Engineer: We are looking at a minibinder of 85 residues against the YdhG-like domain-containing protein from Bifidobacterium. Here are the two chains, each numbered from its own first residue.

Target sequence: MAASSSSSASGLSKEEQQAVKDRARELRQSKKRISKAEREALEAEEVATSIAGLDELDRTIALAVQRIANEVDPELKARLWYGMPAFTKNGKVIMHLLPAGKFHTRYATLGFEDSARLDEAEAWPVAYAITGLGEETESLIRRTITNAVQSTVQNRPQGD

Starting binder sequence: SSEEAEKEFLEQVDEVLEDMAEYVEDSDKSISEEEFKKFEKKYEEKEKELKELEKGNGRPIRNPPLYIFRIAWRVLKKKMGLPVN

This is the structural model for those sequences.
């Protein structure tokens, strides 16, 4: 990195400007007229490239989340959403992964959108901070993803 | 429903963001004062709508789109020589 001014002046970091460019690219790609299969392949490749570029902790967490998501529900499709790995079903983002490195935090965040419908009694998680992948953490992730993809019908009592 | 209202709001934010991003993607692209004022009005409208949605929902809307939208707006202000805060 030469002494070039990377435009970090006045609170507009290179990373922040790149986030805007990434989102614009995503929006333009969502408007392209290509087959569903072509779109899914393109999005999967973009996610794989993004995950491969992450720091080791973030990459390990992202790969585990992706593996667990695929095992729980193969209909979850990965794509980049605001530059982050996100998992969609039926056209809705169910959950997303915020890498720790991008936000300079000690933890990655697995966040769940309102469409995940994780409601339980008076309180429920909308995100988890993740710093490692012990057996208990993987079990938690798997259970929560399972509930998120099945919360519309099968995981709730029905009036019979 | 509040879920549908939030979805529509975020889609509208994305539409404005896409237009603003042309000026972020091309650092040499100038913006006229008239175009800037149109973006300023849209930006202010979306921030006001956000506050009303959050009040109606009883909780904040935690979405990556909003911080990206705010960054794009700061880039436009910088192009006009305005404070970016």
């Amino acid at each position: 990195m030469a002494a070039s001014s990377s435009s970090s002046a006045s609170g507009l970091s290179k990373e922040e400007q790149q986030a805007v460019k990434d989102r614009a690219r995503e929006l333009r790609q969502s408007k392209k007229r290509i087959s569903k299969a072509e779109r899914e392949a393109l999005e999967a490749e973009e996610v794989a490239t993004s995950i491969a570029g992450l720091d080791e902790l973030d990459r390990t967490i992202a790969l585990a989340v992706q593996r667990i998501a695929n095992e729980v529900d193969p209909e979850l499709k990965a794509r980049l959403w605001y530059g982050m790995p996100a998992f969609t079903k039926n056209g809705k983002v169910i959950m997303h992964l915020l890498p720790a490195g991008k936000f300079h935090t000690r933890y990655a965040t697995l966040g769940f959108e309102d469409s995940a419908r994780l409601d339980e009694a008076e309180a429920w998680p909308v995100a988890y901070a993740i710093t490692g992948l012990g057996e208990e953490t993987e079990s938690l992730i798997r259970r929560t993803i399972t509930n998120a993809v099945q919360s519309t019908v099968q995981n709730r009592p029905q009036g019979d | 429903s509040s879920e549908e209202a939030e979805k529509e709001f975020l889609e509208q934010v994305d539409e404005v963001l896409e237009d603003m991003a042309e000026y972020v993607e091309d650092s040499d692209k100038s913006i006229s004062e008239e175009e800037f004022k149109k973006f300023e009005k849209k930006y202010e409208e979306k921030e006001k709508e956000l506050k009303e949605l959050e009040k109606g929902n009883g909780r904040p809307i935690r979405n990556p789109p909003l911080y990206i939208f705010r960054i794009a707006w700061r880039v436009l202000k910088k192009k006009m020589g305005l404070p970016v805060n």

Where does the binder sit?

Analyst: Mostly on a helical face of the target running from E16 to K31, with the neighbouring loop at G11 and L12, the W81 and Y82 stretch, and a charged edge around K92 and D114. Two binder helices do most of the work. On helix 1, D14 pairs with the target's R23, E18 with K31 and E25 with R28, while V24 lies against V20 and K21. On helix 3, P64 and P65 cover Y82, I68 sits among A19, V20 and Y82, I71 meets E16 and V20, and R74 pairs with E16. One awkward spot is binder E6, a negative charge close to the target's negative D114. All of this, structures and binding effects alike, is calculated by computer; none of it has been measured in a laboratory.

Engineer: The starting design is the baseline, then. The first candidate makes three changes: E18→V and V24→E on helix 1, and I68→D on helix 3. What happens?

Analyst: A predicted loss, so the baseline stays. E18 had paired with the target's K31 and rested on L27, V24 had covered V20 and K21, and I68 had filled the space by A19, V20 and Y82. With the changes, the model no longer places the binder reliably, so there are no new contacts to read. A likely factor is that I68→D and V24→E put charge where greasy side chains had been, but the three changes can't be separated.

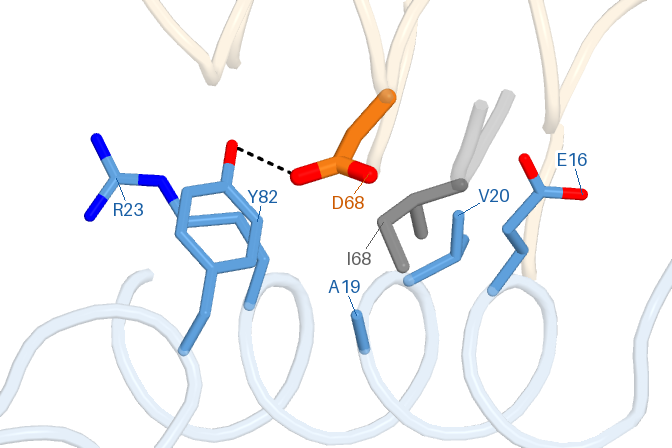
Close-up of I68→D, with the old side chain in gray, the new one in orange and target residues E16, A19, V20, R23 and Y82 in blue. Here and below, any dashes link polar atoms that lie close in one sampled model; the text follows the consensus of the predictions, so the two can differ.

Engineer: Next, E3→S and E6→R near the start of helix 1, with P65→V at the start of helix 3.

Analyst: This one is expected to hurt, and the baseline is unchanged. E3 had only a marginal contact with the target's R117, E6 sat near D114, and P65 lay on Y82. The new binding pose is too uncertain to interpret. Arginine at 6 should suit D114 on charge alone, so the contacts don't tell us which change is to blame.

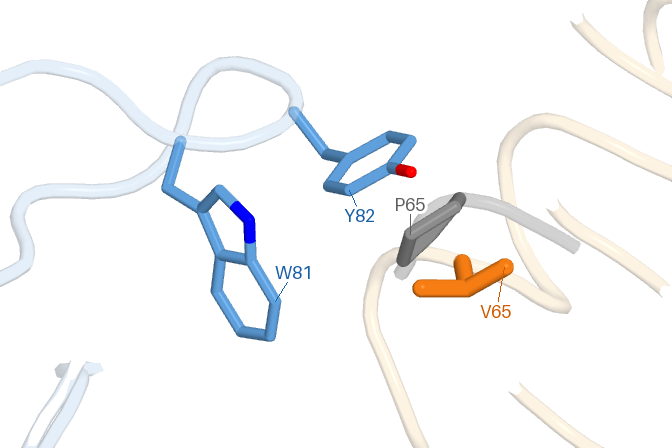
Close-up of P65→V, with target residues W81 and Y82.

Engineer: Now a single change at that same helix 3 position: P65→A.

Analyst: Computed binding goes up, and A65 joins the baseline. The proline had rested on the target's Y82; the alanine's own backbone now hydrogen-bonds to Y82 instead. Elsewhere I68 gains contact with R23, while D14 loses its hydrogen bond to Y82, P64 loses M84 and Y67 loses F103. Since contacts are lost as well as gained, the reason is only an inference: a small residue without proline's ring may fit better against Y82.

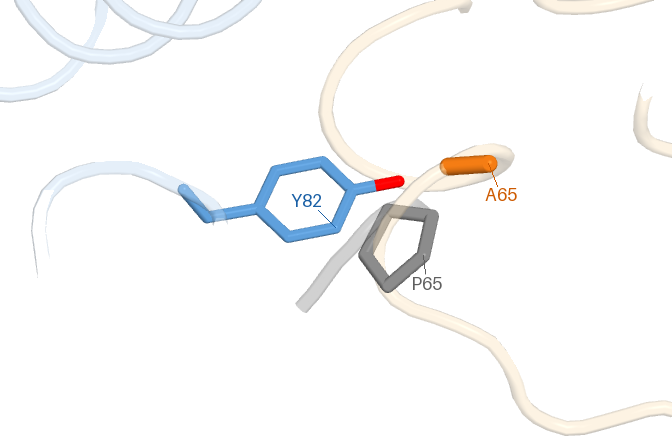
Close-up of P65→A, with target residue Y82.

Engineer: Another single change, back at the start of helix 1: E3→K.

Analyst: Predicted to be strongly deleterious, so the A65 baseline stands. E3 has no steady contact in this baseline, yet reversing its charge leaves the model without a dependable pose. The target's K92 and R117 lie in this neighbourhood, and a positive lysine would probably be repelled by them where a glutamate would not.

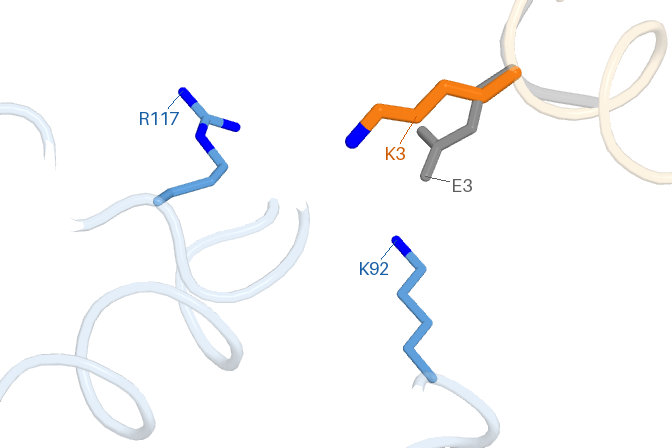
Close-up of E3→K, laid onto the earlier design's pose, with target residues K92 and R117.

Engineer: Three changes further along helix 1: A21→W, V24→H and E25→F.

Analyst: A large predicted loss; the baseline holds. A21 had only grazed V20 and A24 of the target, V24 had packed against Q17, V20 and K21, and E25 had paired with R28 while lying along K21. None of the replacements has a trustworthy contact. One plausible reading is that this stretch has little room for two large aromatics, and phenylalanine also gives up the charge that answered R28. The blame can't be divided among the three.

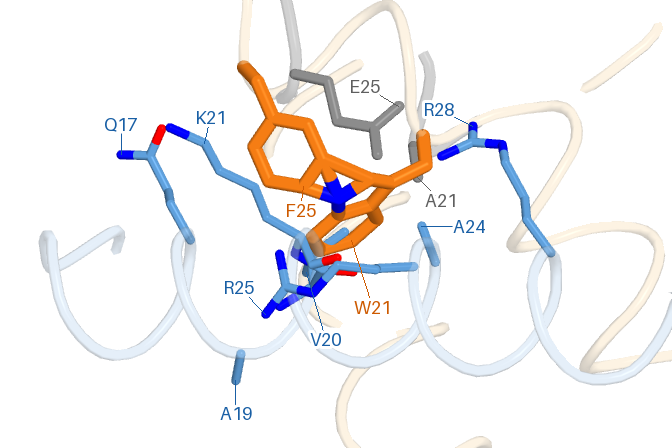
Close-up of E25→F and A21→W, laid onto the earlier design's pose, with target residues Q17, A19, V20, K21, A24, R25 and R28.

Engineer: What about E3→R and E18→N on helix 1, together with I68→L on helix 3?

Analyst: Computed binding drops sharply, and nothing is carried forward. The baseline's E18 holds K31 and rests on L27, and its I68 touches A19, V20, R23 and Y82; the model offers no firm placement for the replacements. E3→R again puts a positive charge at position 3, where lysine alone was costly, so it is a reasonable suspect. That leaves N18 and L68 unjudged.

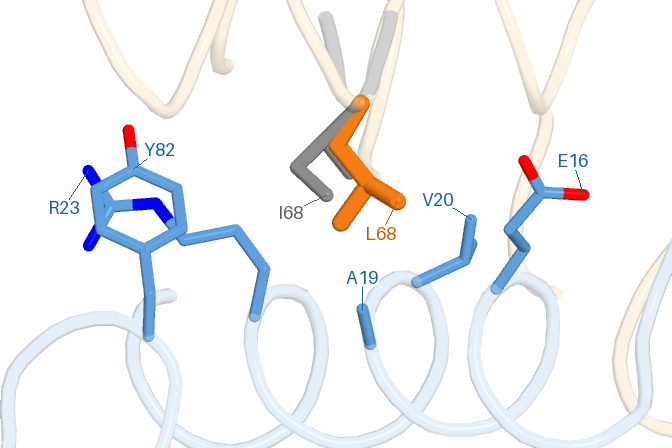
Close-up of I68→L, laid onto the earlier design's pose, with target residues E16, A19, V20, R23 and Y82.

Engineer: Then E18→L on helix 1, with Y67→R and W73→F on helix 3.

Analyst: Predicted to be neutral overall, so the baseline is kept. L18 gives up the salt bridge to the target's K31 but keeps L27 and adds A24 and R28. R67 swaps the tyrosine's hydrogen bond to E16 for a salt bridge with the same residue. Position 73 has no steady contact before or after. It looks like one kind of contact traded for another, with no clear net benefit.

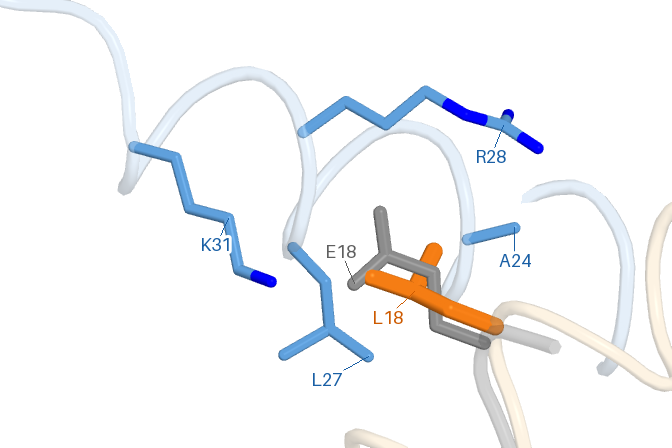
Close-up of E18→L, with target residues A24, L27, R28 and K31.

Engineer: Next, E6→R on helix 1 and I68→T on helix 3.

Analyst: Little difference is expected, and the baseline stays put. R6 finds no steady partner. T68 still touches the target's A19 and Y82 but lets go of V20 and R23. Meanwhile D14 recovers its hydrogen bond to Y82, and R59 forms a salt bridge with D114. Those gains may offset what the smaller threonine gives up.

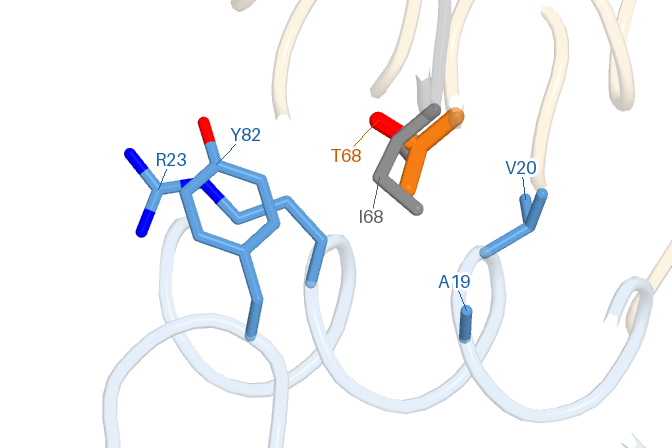
Close-up of I68→T, with target residues A19, V20, R23 and Y82.

Engineer: Two more on helix 1: K7→E and L17→M.

Analyst: Together they are predicted to reduce affinity, and neither is kept. Locally they look fine: E7 comes just within reach of the target's K92, and M17 extends from R23 to A24 and L27. But V24 loses Q17 and K21, and A72 loses V20. Perhaps the binder shifts slightly and pays for the new contacts with old ones.

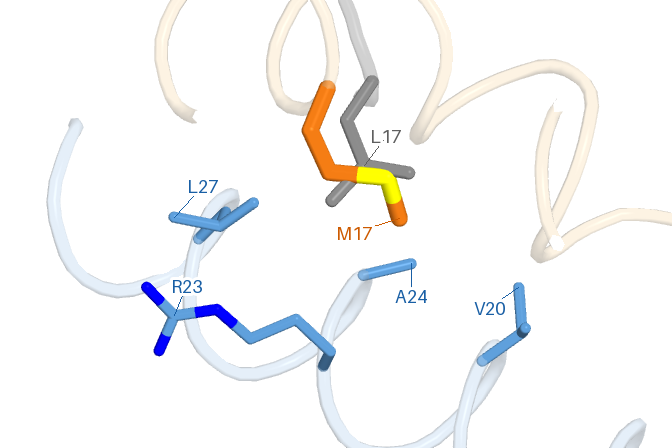
Close-up of L17→M, with target residues V20, R23, A24 and L27.

Engineer: E3→K comes back, this time with I71→V on helix 3.

Analyst: Another large predicted loss, with the baseline unchanged. I71 had packed against the target's E16 and V20, and the new pose is too unclear to show what V71 does. Lysine at 3 was just as harmful by itself, so this result says little about the valine.

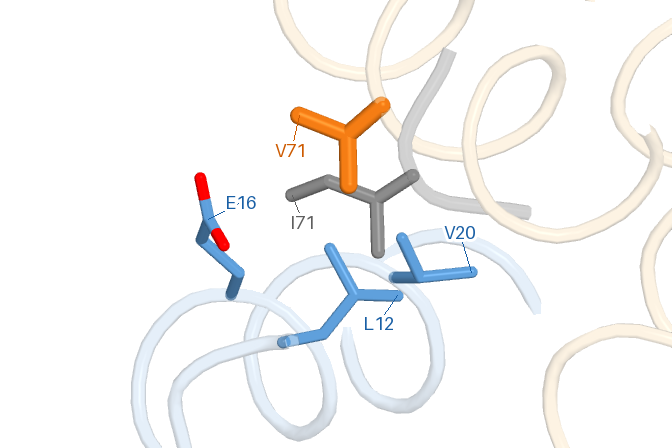
Close-up of I71→V, with target residues L12, E16 and V20.

Engineer: Now E6→R and K7→E on helix 1, plus N63→H in the loop before helix 3.

Analyst: This trio is expected to help, and all three changes enter the baseline. R6 now comes near the target's D114, E7 forms a salt bridge with K92, and H63 lies on W81 and Y82, where N63 had only brushed Y82. D14 also regains its hydrogen bond to Y82, though I68 loses R23. The likely theme is better matching: opposite charges at 6 and 7, and an aromatic ring beside aromatic residues at 63. No single change can claim the credit.

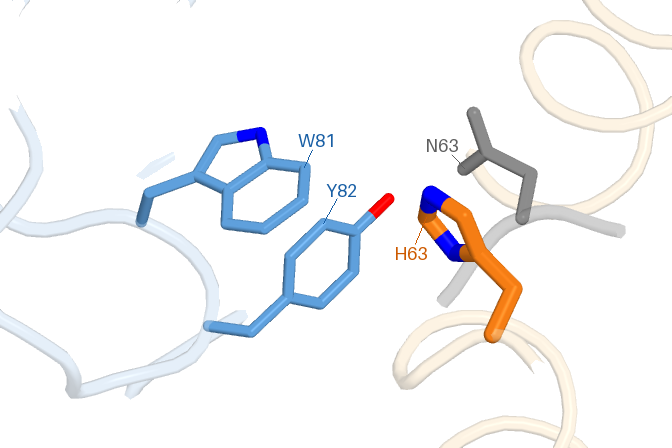
Close-up of N63→H, with target residues W81 and Y82.

Engineer: On that new baseline, L17→M and I71→V, both seen before in other company.

Analyst: A predicted gain, so M17 and V71 are carried forward. The contacts hardly explain it: M17 rests on the target's R23 as leucine did, and V71 keeps E16 and V20 as isoleucine did. The one addition is V75 reaching Q17. Both replacements are still nonpolar, so the surface keeps its character, but the source of the improvement remains open.

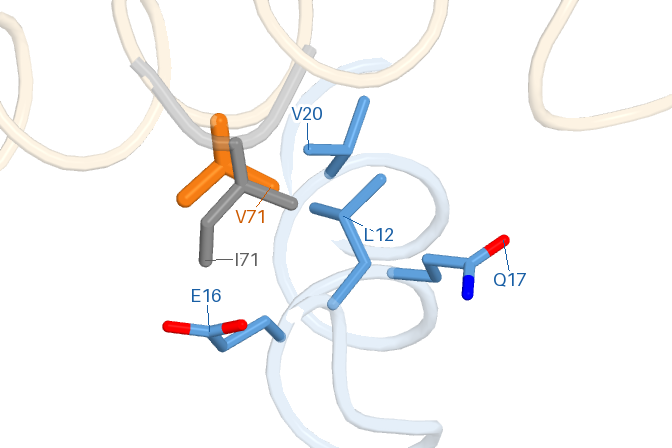
Close-up of I71→V, with target residues L12, E16, Q17 and V20.

Engineer: Next, E18→Y on helix 1 with I68→T on helix 3.

Analyst: The pair is predicted to be beneficial, and both changes join the baseline. Y18 drops the salt bridge to the target's K31 but spreads over A24, L27 and R28. T68 holds on to A19, V20 and Y82, everything the isoleucine was touching. E25 loses its contact with K21 yet keeps its salt bridge to R28. Tyrosine's large ring may be what repays the lost charge pair, though the two changes were not tested apart.

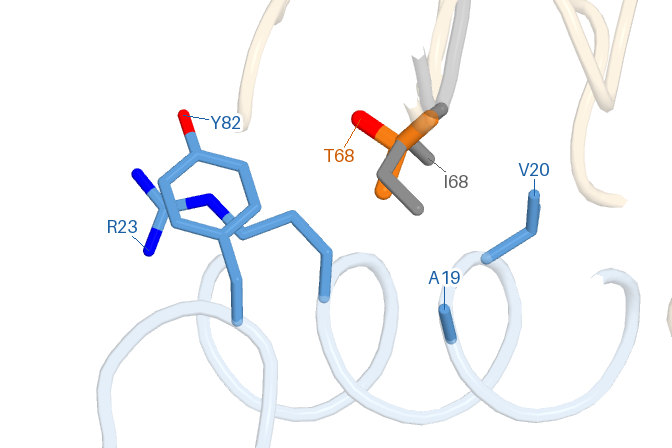
Close-up of I68→T, with target residues A19, V20, R23 and Y82.

Engineer: A single change on helix 2: N57→M.

Analyst: No real change is expected in computed binding, and N57 stays. Neither side chain has a steady contact with the target, which fits a position away from the interface.

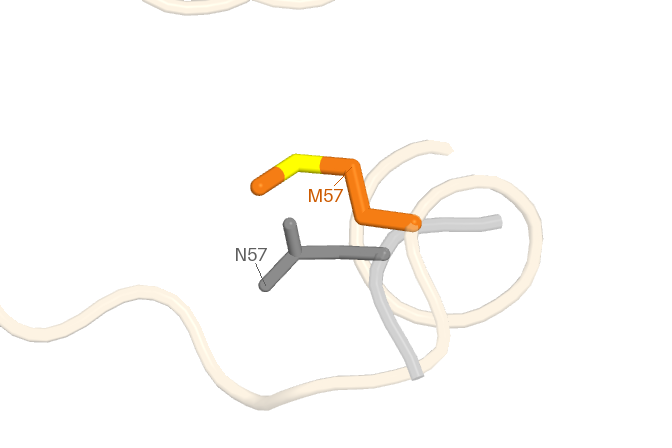
Close-up of N57→M, where no target residue is near enough to be drawn.

Engineer: And E25→L on helix 1 with A65→V on helix 3?

Analyst: Computed binding falls heavily, and the baseline stands. E25 had paired with the target's R28, which leucine cannot do, and A65 had rested on Y82, where valine is bulkier. Either could matter, but the pose is too uncertain to apportion the loss.

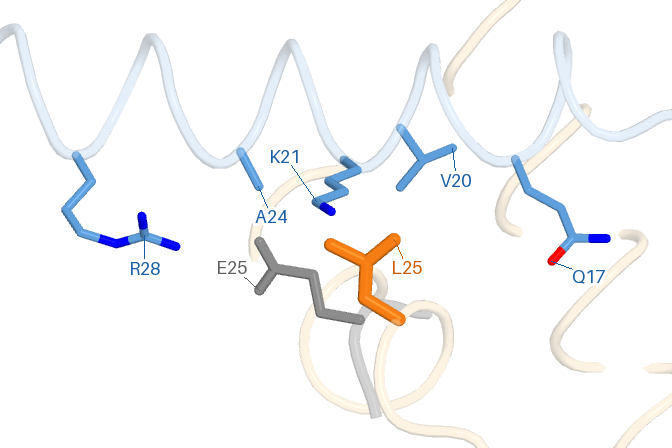
Close-up of E25→L, with target residues Q17, V20, K21, A24 and R28.

Engineer: So which design ends up best?

Analyst: The baseline that took in Y18 and T68, together with A65, R6, E7, H63, M17 and V71. Its predicted improvement over the starting design is large, and its modelled interface is confident.

Final binder sequence: SSEEAREEFLEQVDEVMYDMAEYVEDSDKSISEEEFKKFEKKYEEKEKELKELEKGNGRPIRHPALYTFRVAWRVLKKKMGLPVN

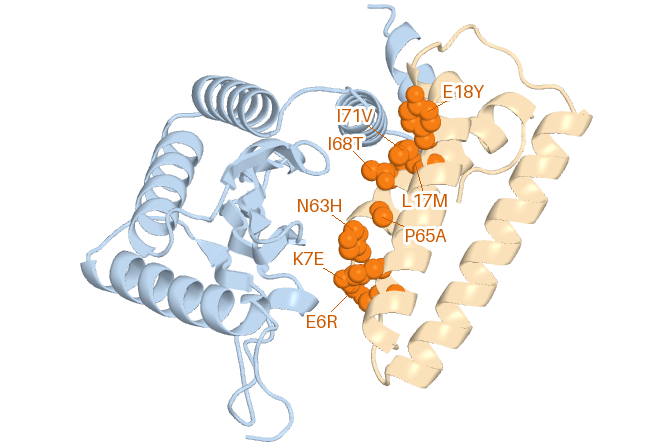
The whole final complex, with the target in pale blue, the binder in pale orange and the side chains that differ from the start as orange spheres.

Engineer: What does this target want from a binder?

Analyst: The predictions favor matched charge along helix 1. D14 faces the target's R23, E25 faces R28, and in the final design R6 meets D114 and E7 meets K92. Context matters, though: E6→R and K7→E each also appeared in candidates that did not improve. Position 3 should not carry a positive charge; lysine alone was predicted to be very costly there.

Position 18 seems to favor a broad side chain over A24, L27 and R28. Tyrosine came with a gain and leucine with no change, each alongside other changes. Position 24 is best left as valine, since both polar replacements came in losing groups.

Around Y82, keep position 65 small: alanine helped on its own, while valine appeared only in losing combinations. Histidine at 63 is a promising partner for W81 and Y82. Threonine is tolerated at 68, whereas aspartate there came with a loss. Position 71 accepts valine against E16 and V20. R74, V75 and K78, which reach E16 and the L12 loop, were never varied, so keeping them is the cautious choice, not a tested one.